Changing an antibody Fv against an Asgard Sm domain-containing protein

The target is an Sm domain-containing protein from the Asgard group: MPIKALEQQLNDIVSIKLKDQRIFRGRLTRCDMYMNLTLVDAEELEEENTKAKYGQVLIRGNNILWIQIPE

The starting Fv, with its heavy chain (HC) and light chain (LC) each numbered sequentially: VH: QVQLVESGGGVVQPGRSLRLSCAASGFTFSDYGMHWVRQAPGKGLEWVAVMFFDGGNKDYVDSVKGRFTISRDNSKNTLYLQMNRLRAEDTAVYYCAREELNDIGVPDVETSDGLGVWGQGTTVTVSS VL: DIQMTQSPSSLSASVGDRVTITCRASQGIYNDLGWYQQKPGKAPKRLIYAASSLASGVPSRFSGSGSGTEFTLTISSVQPEDFVTYYCLQYLNTPFTFGGGTKVEIK

Predicted starting complex, target first:
Amino acid sequence: MPIKALEQQLNDIVSIKLKDQRIFRGRLTRCDMYMNLTLVDAEELEEENTKAKYGQVLIRGNNILWIQIPE
Amino acid sequence: QVQLVESGGGVVQPGRSLRLSCAASGFTFSDYGMHWVRQAPGKGLEWVAVMFFDGGNKDYVDSVKGRFTISRDNSKNTLYLQMNRLRAEDTAVYYCAREELNDIGVPDVETSDGLGVWGQGTTVTVSS
Amino acid sequence: DIQMTQSPSSLSASVGDRVTITCRASQGIYNDLGWYQQKPGKAPKRLIYAASSLASGVPSRFSGSGSGTEFTLTISSVQPEDFVTYYCLQYLNTPFTFGGGTKVEIK
Repeated sequence: MPIKALEQQLNDIVSIKLKDQRIFRGRLTRCDMYMNLTLVDAEELEEENTKAKYGQVLIRGNNILWIQIPE
Repeated sequence: QVQLVESGGGVVQPGRSLRLSCAASGFTFSDYGMHWVRQAPGKGLEWVAVMFFDGGNKDYVDSVKGRFTISRDNSKNTLYLQMNRLRAEDTAVYYCAREELNDIGVPDVETSDGLGVWGQGTTVTVSS
Repeated sequence: DIQMTQSPSSLSASVGDRVTITCRASQGIYNDLGWYQQKPGKAPKRLIYAASSLASGVPSRFSGSGSGTEFTLTISSVQPEDFVTYYCLQYLNTPFTFGGGTKVEIK
């Protein structure tokens, strides 16, 4: 995903799938040109259920498989 | 030994500029977010700015936006704070601090444990 | 921005007393709350992180509790070196914000 499209989602809820198939959902507060992300109010999801909650997570861009943007 | 050492403080007139440096050692500098925190004489602590490890992510307290610029040079293990158009209310001890990261058991996913490593500070005085 | 309201601004205690300091956040911050000690002329020192986790090398008389919006630092038996100033810090979101501080004074 181009960095410009992701910057338009700052302060929106996004879902992030990692290469190991884990999913994080939270409000995107930072992103950089290497796709390093900060999510606040973050949840780790397993299937459709919340496995864990975090106030803030940093996700390094090279571990990201895809980013889902809300419609 | 993990260590942060600030330098570059001094006495300057209002409207002038000053650049602070924070030399880091004993850890992989490029892996950490770095912060500036200040304390005016006889006052409490005030967070000033953060520099994320790569990609130019920065944020500032509103009172310094447009005047202060945080930056880092990973090849020199050094964090900087460029302070322009200084005001009397910028008078403070300026601390450099490292954000502590906690591995949550997911590769390349971490959470913050606040500001755990601090320098001893450098004093900036802005007066006529 | 998240405001941190710390109380009291000062208190008096005798050696051996139990001391309690509180911080309230203007919105929920989960457990992204730290407690810091600052001696005169020195940099702050982290005592507690994640609301209740004791930082390395910090005496066990210090403890933290709370989550969401209300947090407490407790010193179970105040020692002579503890008569200094304490701050809470929320680190959920930038700008990070400190409480106003609590000066613990000897009675």

All structures and binding effects here are computed predictions, not measurements.

Q: What comes of changing HC valine 109 to threonine and HC serine 112 to glycine, both in CDR-H3?

A: The predicted effect is negative, and the complex cannot be modelled reliably. HC Val109 normally rests against target Phe24, Val57 and Ile59, while HC Ser112 only grazes target Gln56. A hydroxyl may suit that greasy patch poorly, though glycine could also loosen the loop. The starting design remains the template, the best design so far, on which each step builds.

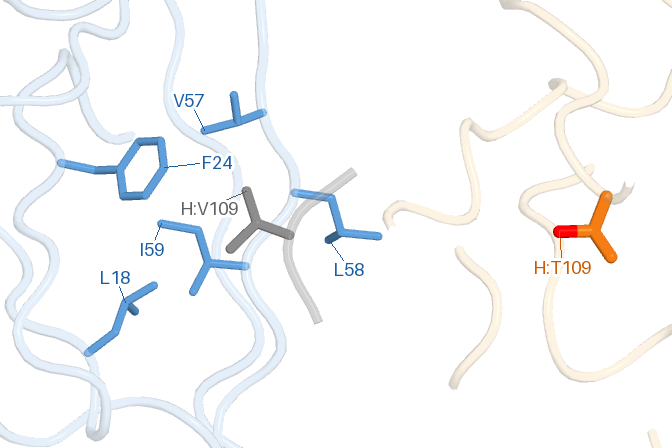
HC valine 109 to threonine, overlaid on the template's pose near target Phe24, Val57 and Ile59, with the old side chain gray, the new one orange and target residues blue. In every panel, a dashed line is a polar contact in that particular model; the text counts only contacts that most of the models share.

Q: What about HC glutamate 99 to leucine in CDR-H3, with LC threonine 94 to asparagine in CDR-L3?

A: This pair has a negative predicted effect. HC Glu99 has no consistent target contact and LC Thr94 just brushes target Arg30, so the contacts do not explain why the pose becomes uncertain.

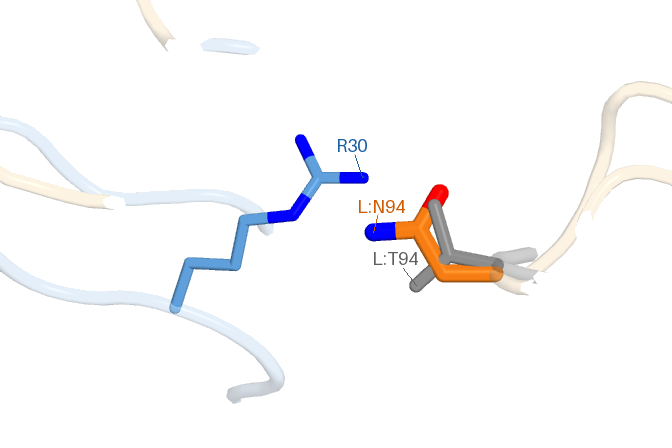
LC threonine 94 to asparagine, overlaid on the template's pose near target Arg30.

Q: How does HC phenylalanine 52 to arginine in CDR-H2 fare alongside HC serine 112 to histidine?

A: The predicted effect is negative, with no dependable pose. The old side chains lightly touch target Arg30 and Gln56, respectively. One arginine might repel the other, or histidine might crowd CDR-H3.

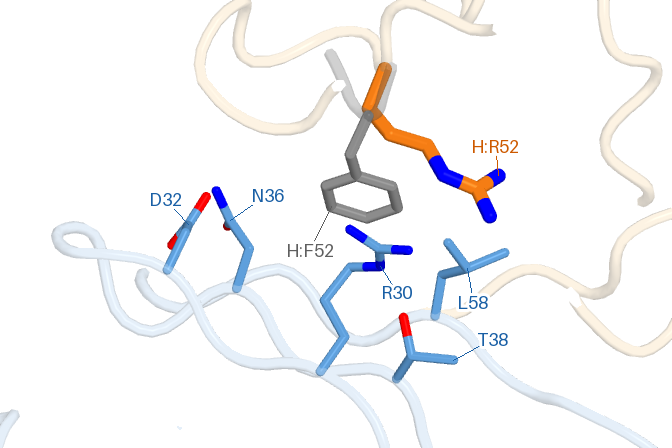
HC phenylalanine 52 to arginine, with target Arg30, Asp32 and Leu58.

Q: What happens with LC tyrosine 30 to serine alone, in CDR-L1?

A: The predicted effect is about neutral, so the template stays. LC Tyr30 hydrogen-bonds to target Asp41 and lies against it and Gly55. Serine keeps only a faint touch on Gly55, while HC Thr111 gains contact with target Tyr54. The tyrosine's contacts seem dispensable here.

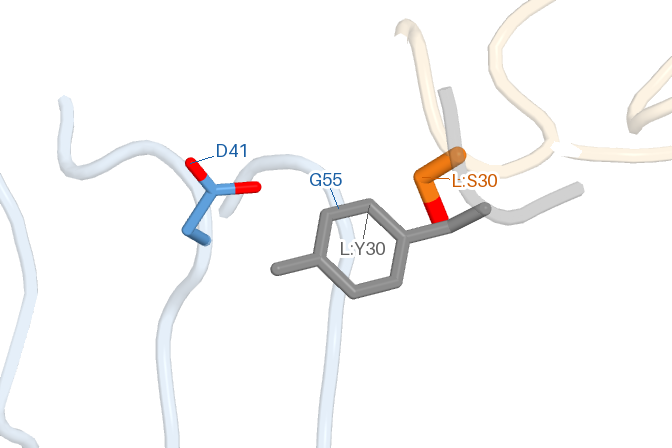
LC tyrosine 30 to serine, with target Asp41 and Gly55.

Q: And HC phenylalanine 53 to alanine in CDR-H2, plus LC threonine 94 to valine?

A: Together they have a negative predicted effect and leave the pose unresolved. The HC Phe53 ring covers target Leu58 and Arg60, which a methyl group could hardly do. That is a plausible cause, although the change at LC 94, beside target Arg30, may contribute.

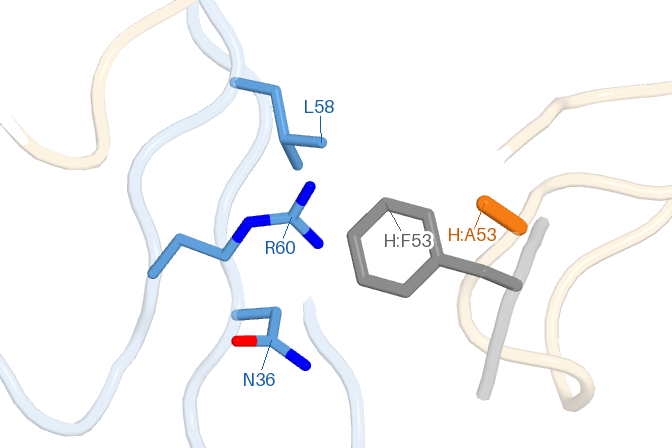
HC phenylalanine 53 to alanine, with target Asn36, Leu58 and Arg60.

Q: What follows from HC glutamate 110 to glutamine in CDR-H3 and LC tyrosine 30 to glutamine?

A: The predicted effect is negative, and no trustworthy complex emerges. HC Glu110 pairs its backbone with target Leu58 and forms a salt bridge with target Arg60. Glutamine removes that charge without adding much surface, while the LC change removes the ring beside target Asp41. Either could matter.

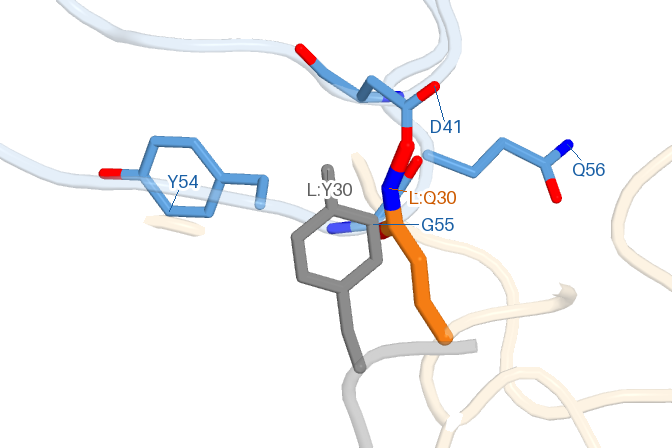
LC tyrosine 30 to glutamine, with target Asp41, Tyr54 and Gly55.

Q: What does HC isoleucine 104 to phenylalanine do in CDR-H3?

A: Its predicted effect is negative. HC Ile104 nestles against target Phe24 and Tyr54, but with phenylalanine the binding position is uncertain. Both side chains are hydrophobic, so size or shape is the likely problem.

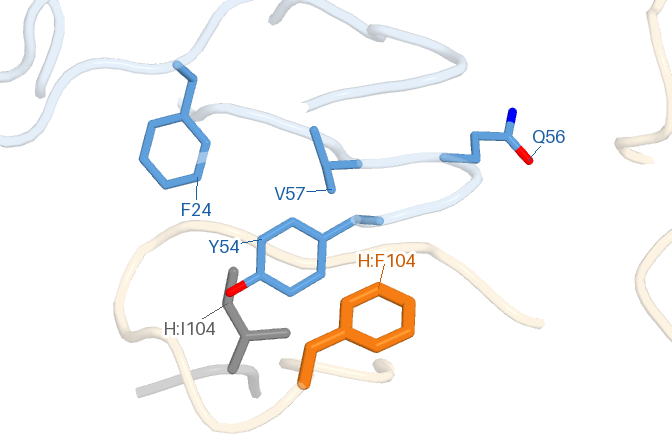
HC isoleucine 104 to phenylalanine, with target Phe24, Tyr54 and Val57.

Q: How about HC phenylalanine 53 to histidine?

A: This single change is negative in the prediction and yields no reliable pose. Histidine keeps a ring, but a smaller, more polar one, which probably makes a poorer cover for target Leu58 and Arg60.

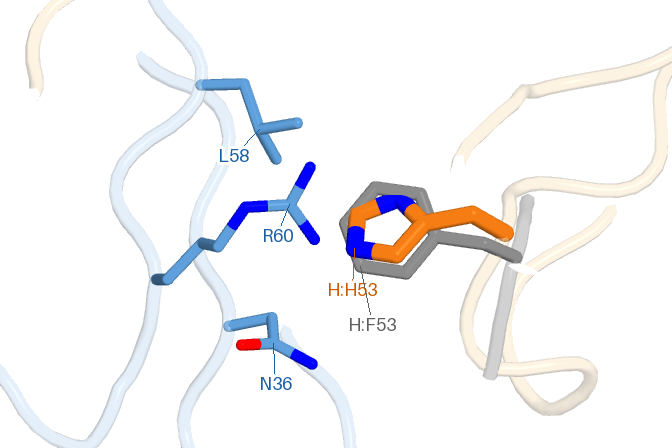
HC phenylalanine 53 to histidine, overlaid on the template's pose near target Leu58 and Arg60.

Q: What results from HC asparagine 57 to lysine in CDR-H2, with LC tyrosine 30 to serine?

A: The predicted effect is negative, and the pose is in doubt. Since the serine was about neutral alone, suspicion falls on lysine. HC Asn57 touches target Arg30, where another positive charge may be unwelcome.

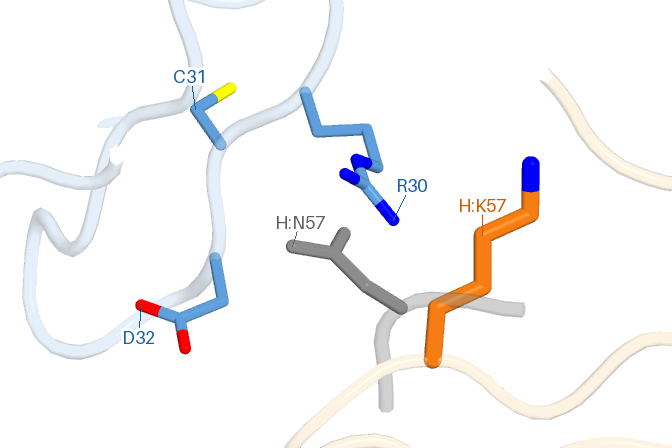
HC asparagine 57 to lysine, with target Arg30, Cys31 and Asp32.

Q: What about HC glycine 55 to asparagine in CDR-H2, with HC glutamate 110 to tyrosine?

A: The predicted effect is positive, and this becomes the template. HC Tyr110 keeps the backbone hydrogen bond to target Leu58 and trades the salt bridge for packing against target Arg60. Aromatic rings often sit well on arginine's flat, charged end. HC Gly55 skimmed target Asp32, Met33 and Tyr34, whereas asparagine makes no lasting contact. Tyrosine offers the more visible explanation, but neither change is tested alone.

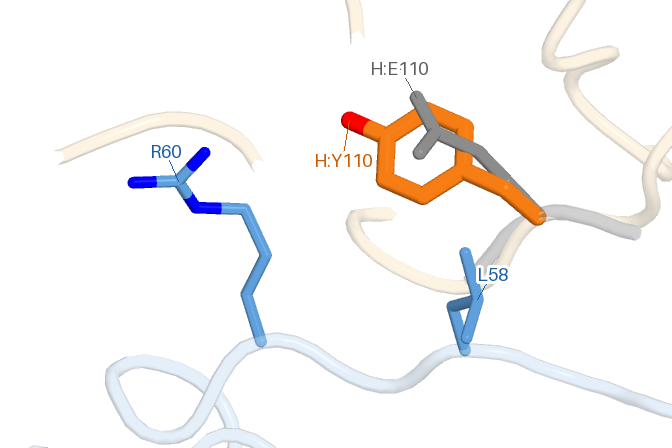
HC glutamate 110 to tyrosine, with target Leu58 and Arg60.

Q: On this template, what does HC isoleucine 104 to phenylalanine do?

A: The predicted effect is strongly negative. Isoleucine's fit against target Phe24 and Tyr54 again gives way to an uncertain pose, strengthening the idea that this spot cannot easily take a ring.

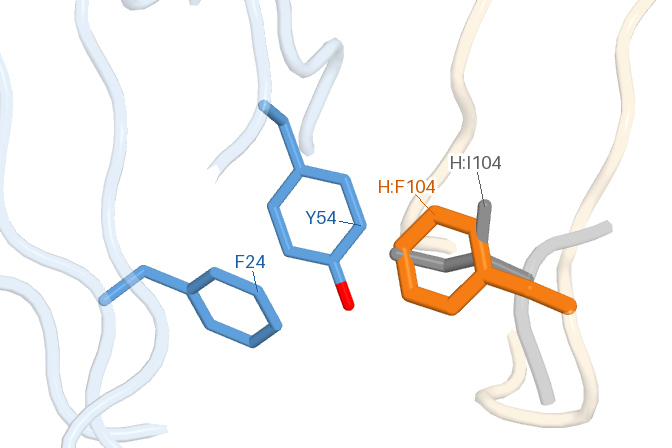
HC isoleucine 104 to phenylalanine, with target Phe24 and Tyr54.

Q: How do HC phenylalanine 53 to valine and LC tyrosine 30 to arginine fare?

A: They have a large negative predicted effect, with no credible pose. The rings that met target Arg60 and Asp41, respectively, are both gone. The result fits the earlier losses at HC 53, but the LC arginine may share the blame.

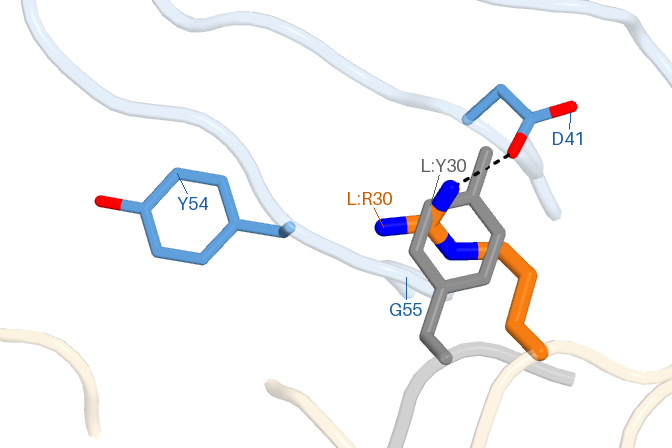
LC tyrosine 30 to arginine, with target Asp41, Tyr54 and Gly55.

Q: And HC asparagine 57 to arginine, with HC tyrosine 110 to valine?

A: The prediction is strongly negative, and the complex does not settle. HC Asn57 lies against target Arg30 and Asp32, so arginine brings a long, charged side chain beside a like charge. Valine also removes the ring from target Arg60. Both could hurt.

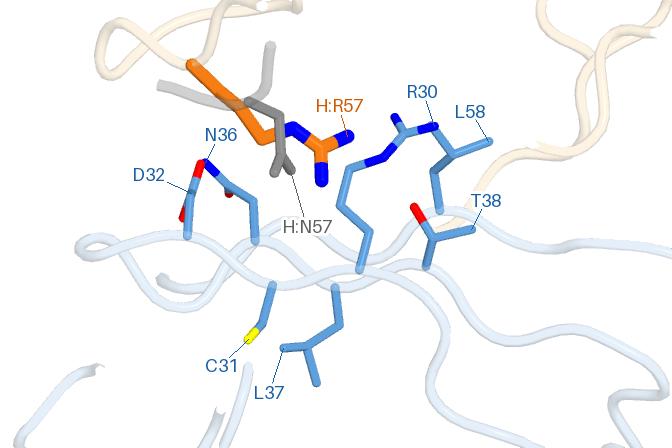
HC asparagine 57 to arginine, with target Arg30, Asp32 and Thr38.

Q: What comes of HC phenylalanine 52 to glutamine, with LC leucine 92 to methionine in CDR-L3?

A: The predicted effect is positive, and both changes join the template. HC Phe52 had come to lean on target Arg30 and Leu58, and glutamine keeps only the Leu58 contact. LC Met92 retains leucine's contact with target Gly55 and adds a backbone hydrogen bond with target Gln56. Elsewhere, LC Tyr30 reaches target Tyr54 and HC Val109 loses target Val57. The flexible methionine may help the LC settle, though the credit cannot be divided.

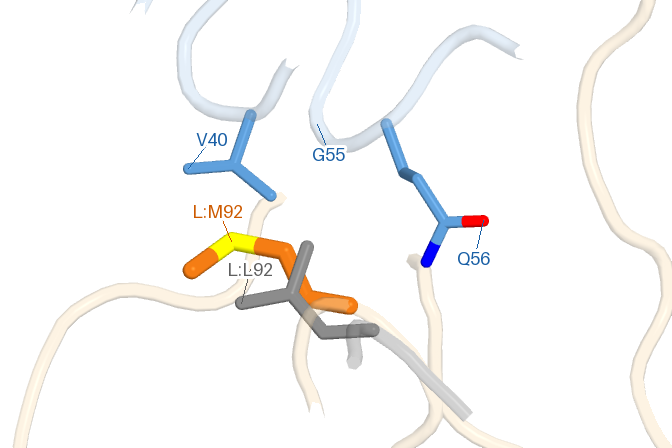
LC leucine 92 to methionine, with target Val40, Gly55 and Gln56.

Q: What about HC proline 107 to asparagine in CDR-H3, with LC tyrosine 91 to leucine in CDR-L3?

A: This pair is positive in the prediction and is carried forward. The old residues made backbone hydrogen bonds to target Asn63 and Gln56, respectively, and both fade to light contact. However, HC Ile104 gains a backbone hydrogen bond to target Arg22, and HC Asp108 forms a salt bridge with that arginine, despite nearing the like charge of target Asp20. HC Val106 leaves target Arg22 and Phe24, and HC Asp108 stops packing against target Arg60. Removing proline may let the loop rearrange, but neither change is isolated.

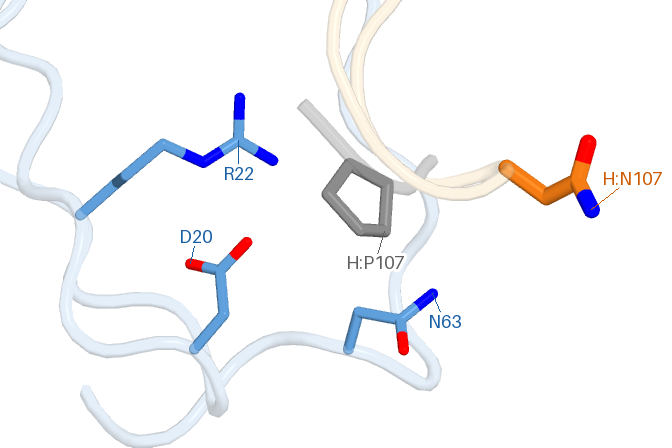
HC proline 107 to asparagine, with target Asp20, Arg22 and Asn63.

Q: What does HC asparagine 57 to isoleucine do on its own?

A: The predicted effect is positive, giving a new template. Asparagine hydrogen-bonded to target Arg30 and touched Asp32. Isoleucine fits against target Arg30, Cys31, Asp32, Asn36, Leu37 and Thr38, and makes a backbone hydrogen bond to Asp32. HC Gln52 takes over the hydrogen bond to target Arg30. Although many of these neighbors are polar, their backbone and side-chain carbons apparently form a hollow that suits a branched hydrophobic group.

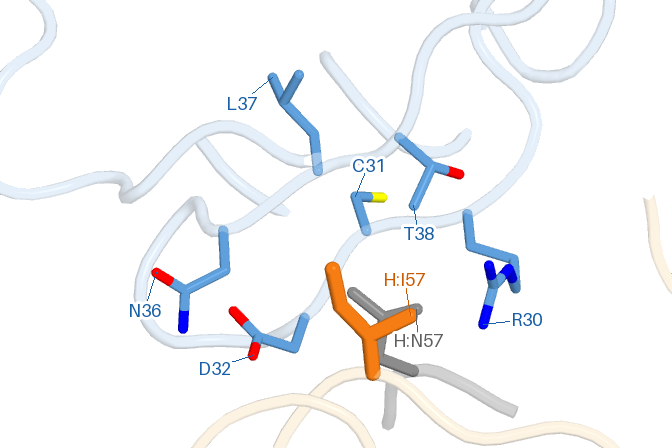
HC asparagine 57 to isoleucine, with target Arg30, Asp32, Asn36 and Thr38.

Q: How does HC isoleucine 57 to arginine fare with HC tyrosine 110 to isoleucine?

A: A large negative effect is predicted, without a reliable pose. Arginine replaces the snug fit beside target Arg30, and isoleucine can reproduce neither the ring of HC Tyr110 nor the hydrogen bond it now makes to target Arg60. Their separate costs are unknown.

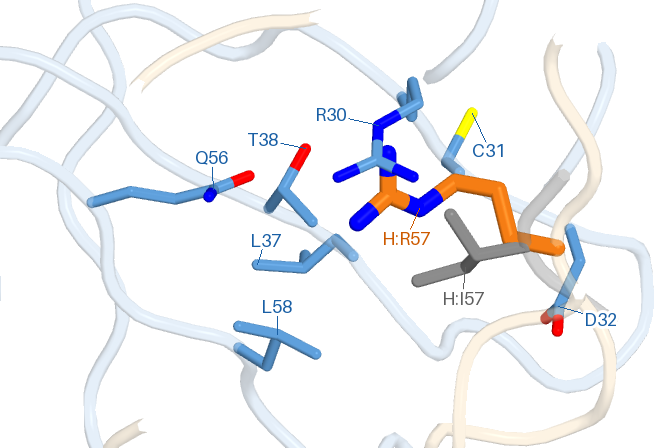
HC isoleucine 57 to arginine, overlaid on the template's pose near target Arg30, Asp32 and Thr38.

Q: And HC isoleucine 57 to serine, with HC glycine 105 to tyrosine in CDR-H3?

A: The predicted effect is strongly negative. Of isoleucine's target contacts, serine keeps only Arg30, and HC Gln52 loses its hydrogen bond there. HC Tyr105 merely grazes target Arg22, as glycine did, while HC Ile104 loses target Phe24 and HC Asp108 moves away from target Asp20. Emptying the hollow probably costs much, though tyrosine may also disturb the loop.

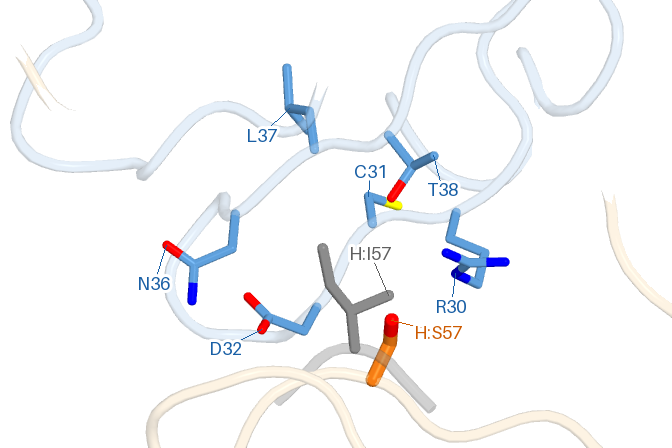
HC isoleucine 57 to serine, with target Arg30, Asp32, Asn36 and Thr38.

The best design overall is the template that gained HC Ile57, also carrying HC Gln52, Asn55, Asn107 and Tyr110 and LC Leu91 and Met92. It is predicted to bind far better than the start, with a confidently modelled interface: VH: QVQLVESGGGVVQPGRSLRLSCAASGFTFSDYGMHWVRQAPGKGLEWVAVMQFDNGIKDYVDSVKGRFTISRDNSKNTLYLQMNRLRAEDTAVYYCAREELNDIGVNDVYTSDGLGVWGQGTTVTVSS VL: DIQMTQSPSSLSASVGDRVTITCRASQGIYNDLGWYQQKPGKAPKRLIYAASSLASGVPSRFSGSGSGTEFTLTISSVQPEDFVTYYCLQLMNTPFTFGGGTKVEIK

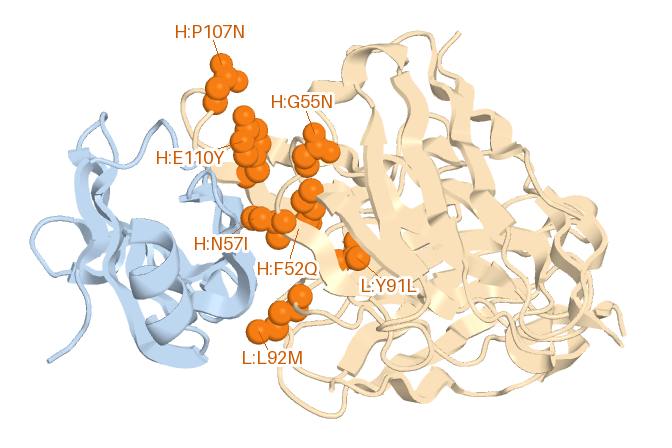
The whole final complex, with the target pale blue, the binder pale orange and side chains that differ from the start as orange spheres.

For this target, the predictions favor a CDR-H3 that pairs backbone to backbone with target Leu58 and Arg60, through HC Tyr110 and Asp108. Aromatic rings at HC 53 and 110 appear to suit target Arg60, and the acidic HC Asp108 meets target Arg22. Branched hydrophobic side chains are favored at HC 104, against target Phe24 and Tyr54, and at HC 109, against target Leu18, Phe24, Val57 and Ile59. The clearest single gain is isoleucine at HC 57, in the hollow between target Arg30 and Thr38, with neutral, polar HC Gln52 alongside. The LC holds the edge around target Asp41, Gly55 and Gln56, where LC Tyr30 seems replaceable by serine, at least in the starting design.

The predictions argue against phenylalanine at HC 104 and histidine at HC 53. On the weaker evidence of paired changes, they also discourage positive charge at HC 52 or 57, serine at HC 57, threonine at HC 109, and small aliphatic side chains in place of the rings at HC 53 and 110.